# Editing a nanobody against Clostridium thioredoxin

Target, thioredoxin from Clostridium: MIHLEEKDFDNEVRNYDGVVLIDFWATWCAPCKMIAPIVEALSKEITEVKFAKVDVDKNPAIANEFKIASIPTLKIFKAGEVVDTLVGFRPKEEIEALIRKHL

Starting nanobody (VHH): QVQLVESGGGLVQAGGSLRLSCTASGYTSSIEPMAWYRQAPGKERELVAAITRGGDTKYADSVKGRFTISRDNTKNTVSLQMDSLKPEDTAVYYCNAAVFDEEYGAFILFWGQGTQVTVSS

Backbone model:
Amino acid sequence: MIHLEEKDFDNEVRNYDGVVLIDFWATWCAPCKMIAPIVEALSKEITEVKFAKVDVDKNPAIANEFKIASIPTLKIFKAGEVVDTLVGFRPKEEIEALIRKHL
Amino acid sequence: QVQLVESGGGLVQAGGSLRLSCTASGYTSSIEPMAWYRQAPGKERELVAAITRGGDTKYADSVKGRFTISRDNTKNTVSLQMDSLKPEDTAVYYCNAAVFDEEYGAFILFWGQGTQVTVSS
């Protein structure tokens, strides 16, 4: 699990040819904390995907670039481009299915 | 359907003070955090201060000791008292609030239109 900041985003996401799931969250967000262990479990099960987190309070520029209007939001990137978005708390099976759709 | 209205911006000399206010209207029953962000020309938007319903506060390092955030939960108003203002505080200041939407299990983020603060030397 990678904690992204502005300085890391180019190398880890924009210039990365594979699949990345990014969890957009904040420390005060209870449903973000509920989804976190689900995403962590998936990160250990789906090793061909890069899993990352962006704190929207610490990284408002990244959040603004990707138009994050609600949290938690999961975004799936493939070859540096957004290919899917999931808003709100979702069960593990729904998140997994979304990820595997892009593999 | 939450609307945020900022007020209190303007022109002030360095060392002076301003008080920003922001009132949330509409369906406001679950506003948990309220915050102030700012954006100077050519710079990225940054968090200035945030406050929870319970009164817990967070400040950017650049404003600690000079700015004070406060909140009136009965009026859903957040205020930012800005003392000892510096030219580098010049920016558009944006009110931000998060409202919980139980249908999606998510906080929906709302932004005001912004209010200009200009600090002359």
């Amino acid at each position: 699990m990678i904690h992204l900041e502005e300085k890391d985003f180019d190398n880890e996401v924009r210039n990365y040819d594979g699949v990345v799931l990014i969890d957009f969250w904040a420390t005060w967000c209870a449903p973000c904390k509920m989804i976190a262990p689900i995403v962590e479990a998936l990160s250990k099960e789906i090793t061909e995907v890069k899993f990352a987190k962006v704190d929207v309070d610490k990284n408002p520029a990244i959040a603004n670039e990707f138009k994050i209007a609600s949290i938690p939001t999961l975004k799936i990137f493939k070859a540096g481009e957004v290919v899917d978005t999931l808003v709100g708390f979702r069960p593990k099976e729904e998140i997994e299915a979304l990820i595997r759709k892009h593999l | 359907q939450v609307q945020l209205v900022e007020s209190g911006g303007g022109l002030v000399q360095a060392g002076g003070s301003l008080r920003l206010s922001c009132t949330a209207s509409g369906y406001t029953s679950s506003i948990e955090p309220m915050a102030w962000y700012r954006q100077a020309p050519g710079k990225e938007r940054e968090l200035v201060a945030a406050i929870t319903r319970g009164g817990d506060t967070k400040y950017a390092d650049s404003v600690k000791g000079r700015f004070t955030i406060s909140r009136d939960n009965t009026k859903n108003t957040v205020s930012l008292q800005m003392d000892s203002l510096k030219p580098e505080d010049t920016a558009v200041y944006y009110c931000n609030a998060a409202v919980f939407d139980e249908e999606y299990g998510a906080f929906i983020l709302f932004w005001g239109q912004g209010t200009q603060v200009t600090v002359s030397s």

The site spans the target's W28, C29 and P31, the area around D57 and P60, and loops containing A69 to I71 and F89. The nanobody's CDR3 forms backbone hydrogen bonds with target A69, I71 and F89, while its framework Y37 hydrogen-bonds to target D57.

All structures and outcomes here are computed, and none has been confirmed by experiment. Each mutant is made from, and compared with, the best design so far, called the working design. Numbering is sequential along each chain, with no antibody scheme, and residues belong to the nanobody unless marked as the target's.

## Mutant 1

What does I108V, a shorter side chain in CDR3, do?

Result: Predicted binding is essentially unchanged. Both residues only graze target A69 and S70, so the lost carbon probably contributes little. Neighbouring L109 picks up contact with target W28, but the starting sequence remains the working design.

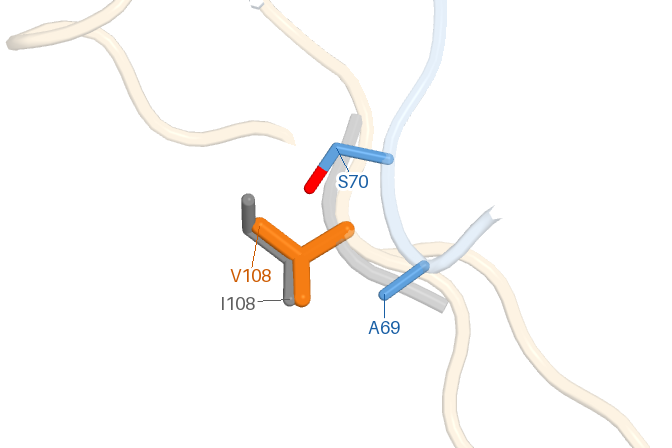
I108V beside target A69 and S70, with the old side chain gray, the new one orange and target residues blue. Throughout, dashed lines are the polar contacts of just the one model drawn; the text follows the consensus of the predictions, so the two can differ.

## Mutant 2

How does A106D, which adds a negative charge to CDR3, fare?

Result: It brings a large predicted loss and is dropped. A106 lightly touches target P31, S70, I71, P72, V87 and G88. The mutant has no reliable pose, but this close, largely nonpolar setting plausibly suits neither extra bulk nor a carboxylate.

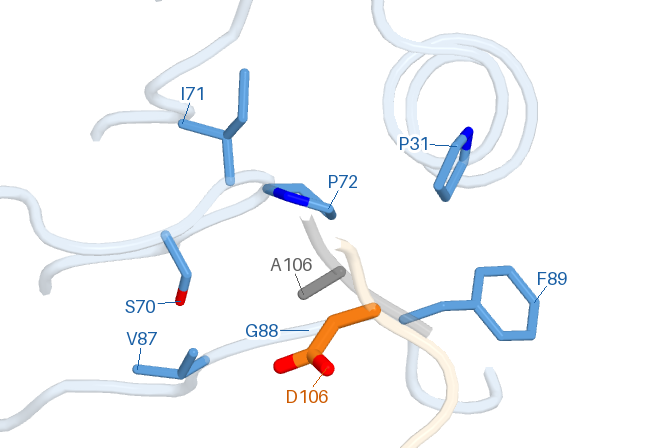
A106D with target P31, S70 to P72 and V87 to F89.

## Mutant 3

What happens with F100Y/F107L/L109K, all in CDR3?

Result: This mutant is expected to be a weaker binder and is discarded. Originally, F100 rests on target P31, F107 on target W28, C29 and P31, and L109 on target A69. Making these hydrophobic contacts smaller or more polar may be costly, though the pose is uncertain and no single edit can be blamed.

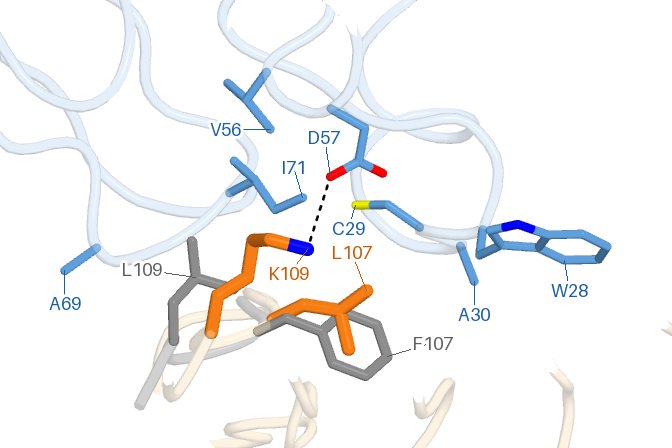
F107L/L109K with target W28, C29, D57, A69 and I71.

## Mutant 4

What comes of K58H/A106F, in CDR2 and CDR3?

Result: The predicted loss is large, and neither edit is kept. K58 only brushes target T27 and D57, whereas A106 has many close neighbours. No dependable pose emerges. Crowding at 106 would fit mutant 2, but K58H may also contribute.

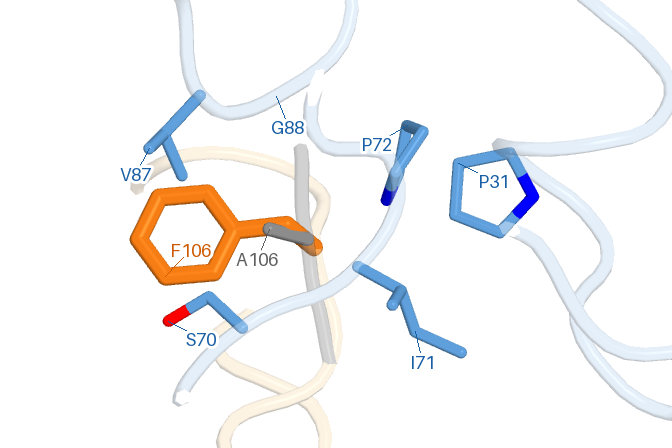
A106F among target P31, S70 to P72, V87 and G88.

## Mutant 5

How does P33K, which adds a positive charge to CDR1, compare?

Result: It gives a large predicted gain and becomes the working design. Like the proline, K33 packs against target W28, and it adds a salt bridge to target D57. Lysine seems well matched here, offering a hydrocarbon stem to the ring and a charged tip to the acid.

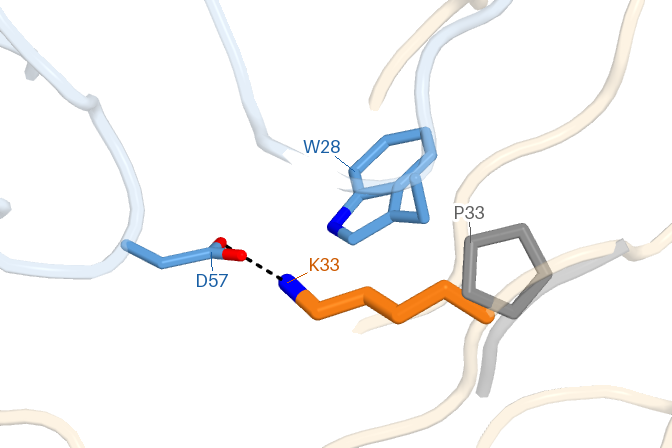
P33K with target W28 and D57.

## Mutant 6

What is the effect of A98N at the base of CDR3?

Result: The mutant is expected to be a much weaker binder, so A98 stays. Both residues contact target W28, and the contacts alone do not explain the loss. A larger, polar amide may fit poorly against the ring or lack hydrogen-bond partners.

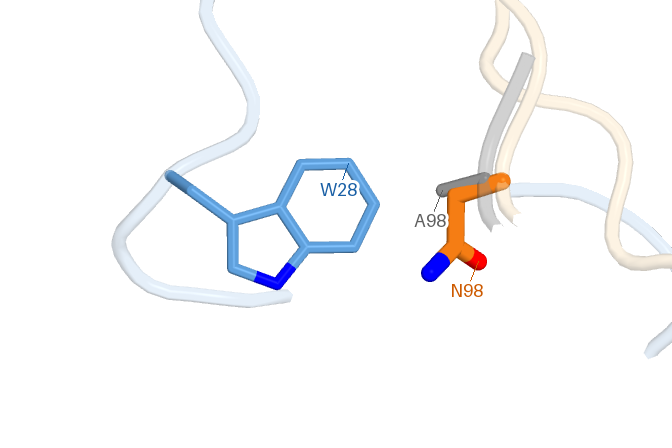
A98N against target W28.

## Mutant 7

What does I108V do now that K33 is present?

Result: The prediction again holds level, and I108 stays. Either side chain just skims target A69 and S70, suggesting that this position lies at the interface's margin.

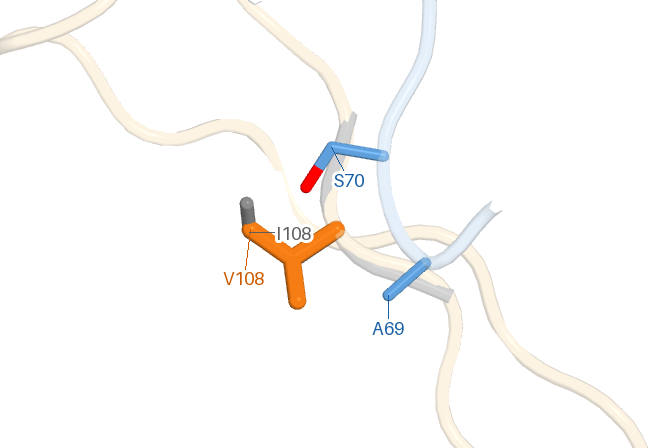
I108V near target A69 and S70.

## Mutant 8

What follows from K33I/I108R, in CDR1 and CDR3?

Result: A large predicted loss rules out the pair. I33 still lies against target W28 but cannot form the salt bridge to target D57. R108, like isoleucine, hardly meets target A69 and S70. Mutant 5 makes the missing bridge the likelier cause, although arginine's effect is not isolated.

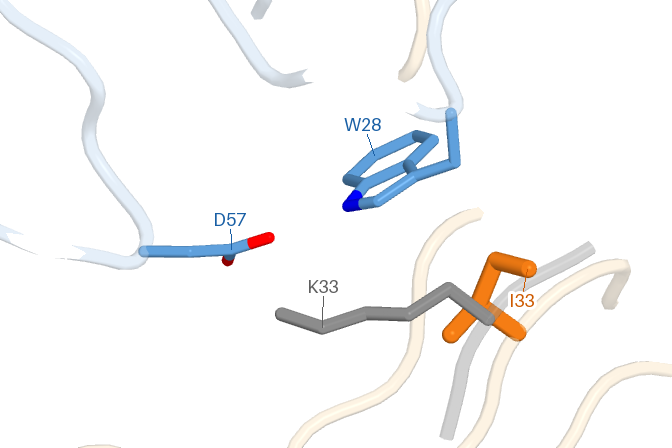
K33I with target W28 and D57.

## Mutant 9

How does A98L/F107W, enlarging two CDR3 side chains, perform?

Result: It is expected to be a far weaker binder and is set aside. A98 and F107 both sit against target W28, so larger replacements may overfill that space. Without a trustworthy pose, this remains an inference.

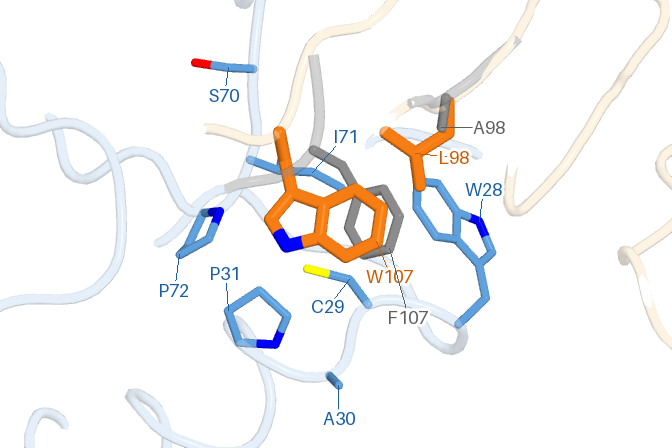
A98L/F107W laid onto the earlier design's pose, with target W28 to P31 and S70 to P72.

## Mutant 10

What does E32I, removing a charge from CDR1, do?

Result: The predicted loss is large, and E32 is retained. Glutamate only grazes target W28, isoleucine makes no consistent target contact, and L109 gains contact with that same tryptophan. These small changes do not account for the outcome.

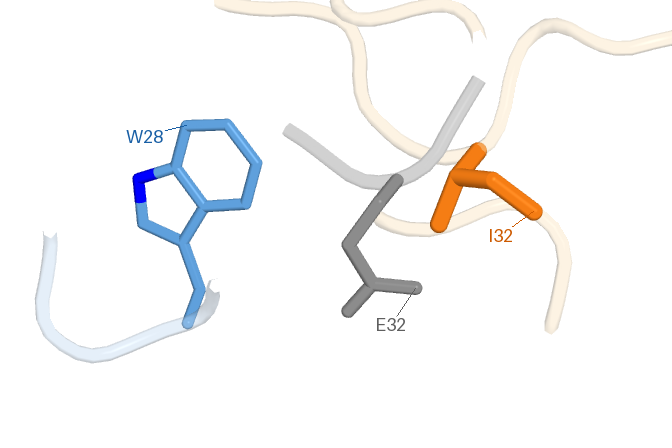
E32I near target W28.

## Mutant 11

What happens when F107L/L109V shrinks two CDR3 side chains?

Result: A much weaker binder is expected, and the working design stands. F107 and L109 provide both packing and backbone hydrogen bonds, to target I71 and A69 respectively. The mutant cannot be placed with confidence. As in mutant 3, losing the ring at 107 is a suspect, but 109 changes too.

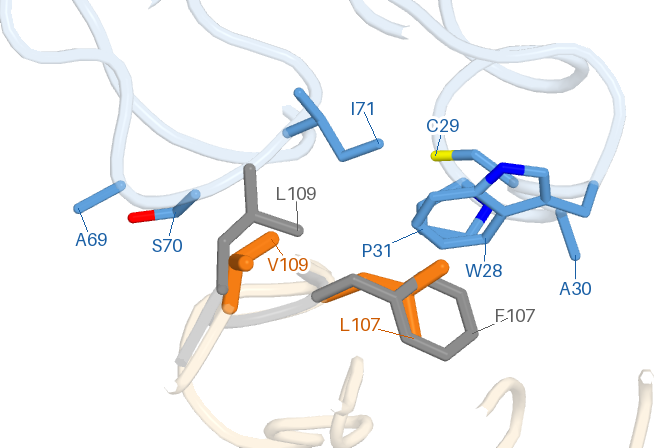
F107L/L109V with target W28 to P31 and A69 to I71.

## Mutant 12

How does the flexible side chain of I108M fare in CDR3?

Result: There is no appreciable predicted gain or loss, so I108 remains. Methionine packs against target S70, which isoleucine only brushes. Closer contact with this small polar residue apparently adds little.

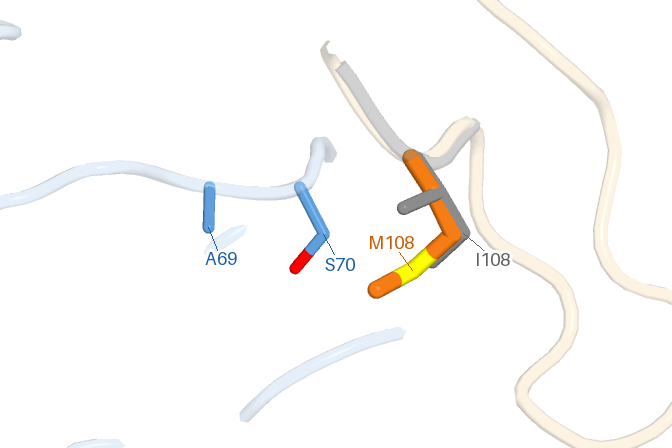
M108, from the I108M edit, beside target A69 and S70.

## Mutant 13

What comes of T52L/G105F, in CDR2 and CDR3?

Result: This mutant is expected to be a stronger binder and becomes the working design. L52 packs against target W28, which threonine scarcely reaches. F105 keeps glycine's backbone hydrogen bond to target F89 and adds a ring against target P31, M34 and F89. Both edits cover hydrophobic surface, so either or both could be responsible.

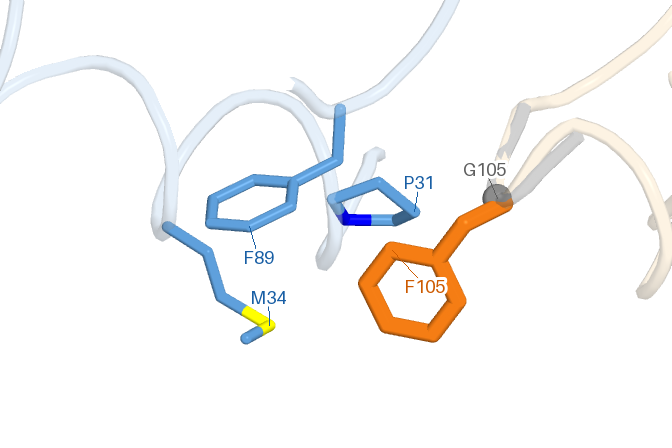
G105F with target P31, M34 and F89.

## Mutant 14

What does F107G/L109F, moving an aromatic ring along CDR3, do?

Result: It produces a large predicted loss and is not adopted. G107 keeps its backbone bond to target I71 but gives up packing on target W28, C29 and P31. F109 retains its own backbone bond and spreads over target W28, V56 and A69 to I71, while Y104 loses its bond to target F89. The broader contact at 109 seems unable to replace what is lost.

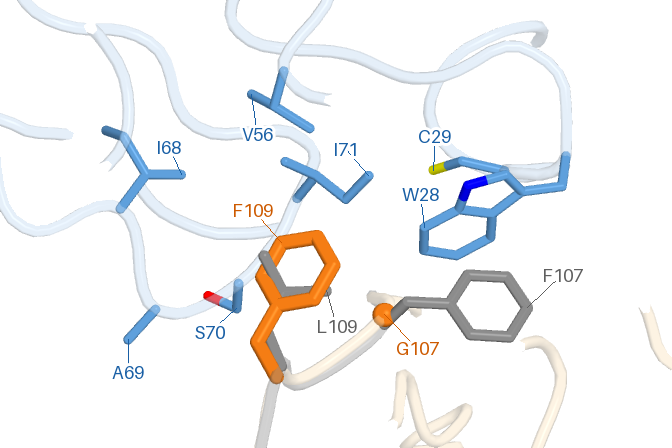
F107G/L109F with target W28, C29, V56 and I68 to I71.

## Mutant 15

How does A98G/A106G/I108V, trimming three CDR3 side chains, compare?

Result: Predicted binding stays about even, and the edits are not carried forward. G98 loosens contact with target W28, G106 no longer brushes target G88, and V108 remains peripheral. L109 gains packing on target W28 and I71, perhaps compensating. Shrinking 98 and 106 appears easier to accommodate than enlarging them.

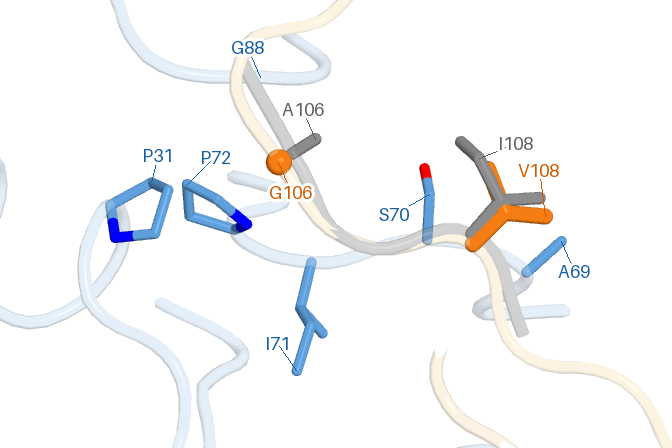
A106G/I108V with target P31, A69 to P72 and G88.

## Mutant 16

What is the effect of E32W/K33R/Y104W, across CDR1 and CDR3?

Result: The outcome is a predicted loss, so the working design is unchanged. R33 preserves the salt bridge and ring packing, W32 and L109 gain contact with target W28, and W104 reaches target R90. However, Y37 loses its packing on target P60, and L52 on target W28. The bulkier residues may displace existing contacts, though their separate effects are unknown.

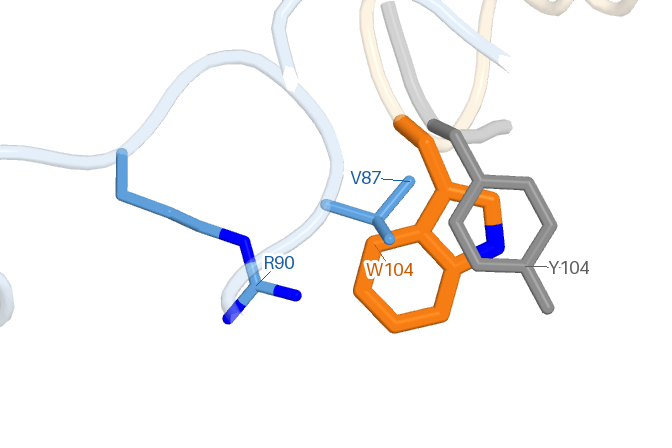
Y104W with target V87 and R90.

## Mutant 17

What happens with E32L/A98G, in CDR1 and CDR3?

Result: Binding is predicted to be much the same, and neither edit is kept. L32 packs against target W28 as G98 draws away, and L109 adds contact with target W28 and I71. These shifts may cancel. Set beside mutant 10, this suggests that losing E32's charge is not always costly.

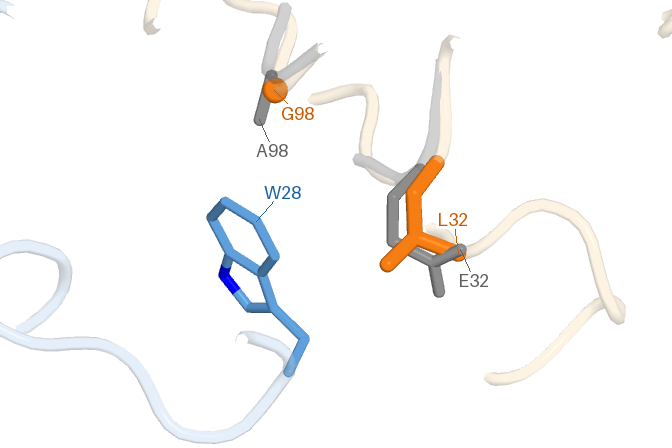
E32L/A98G around target W28.

## Mutant 18

What does V99K/Y104I/A106G, all in CDR3, do?

Result: It yields a predicted gain and becomes the working design. I104 keeps the backbone hydrogen bond to target F89 and adds hydrophobic packing on target V87. G106 lightly touches target P31, I71 and P72, while position 99 has no consistent target contact before or after. The V87 contact is a plausible explanation, but no mutant isolates it.

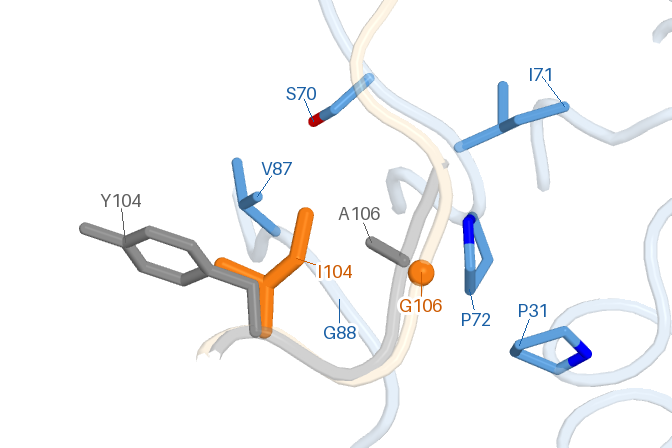
Y104I/A106G with target P31, S70 to P72, V87 and G88.

## The final design

Mutant 18 is the best overall, carrying P33K/T52L/V99K/Y104I/G105F/A106G. Its interface is modelled with confidence, and it is expected to be a much stronger binder than the start.

Final sequence: QVQLVESGGGLVQAGGSLRLSCTASGYTSSIEKMAWYRQAPGKERELVAAILRGGDTKYADSVKGRFTISRDNTKNTVSLQMDSLKPEDTAVYYCNAAKFDEEIFGFILFWGQGTQVTVSS

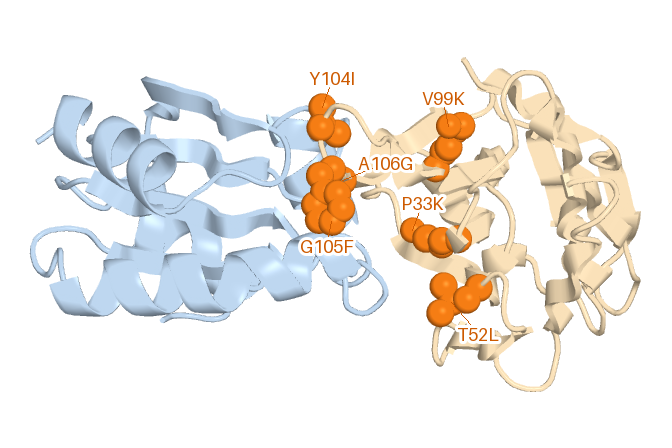
The whole final complex, with the target pale blue, the nanobody pale orange and side chains that differ from the start as orange spheres.

## What this target wants

The predictions favor surrounding target W28 with K33, L52, A98 and F107. The clearest single gain comes from lysine at 33, which also pairs with target D57, the hydrogen-bond partner of Y37.

Along CDR3, they favor keeping the backbone hydrogen bonds from 104 and 105 to target F89, from 107 to target I71 and from 109 to target A69. Hydrophobic side chains accompany them: I104 on target V87, F105 on target P31, M34 and F89, and L109 on target A69, with F100 also covering target P31. Every mutant replacing F107 and L109, or F107 with another partner edit, is a predicted loss, so both are best preserved, although neither is tested alone.

Positions 98 and 106 appear to need alanine or glycine, while 108 accepts isoleucine, valine or methionine. The predictions argue against bulk or polarity at 98 and 106, isoleucine at 32, giving up the salt bridge at 33, and adding new contacts at the expense of established ones.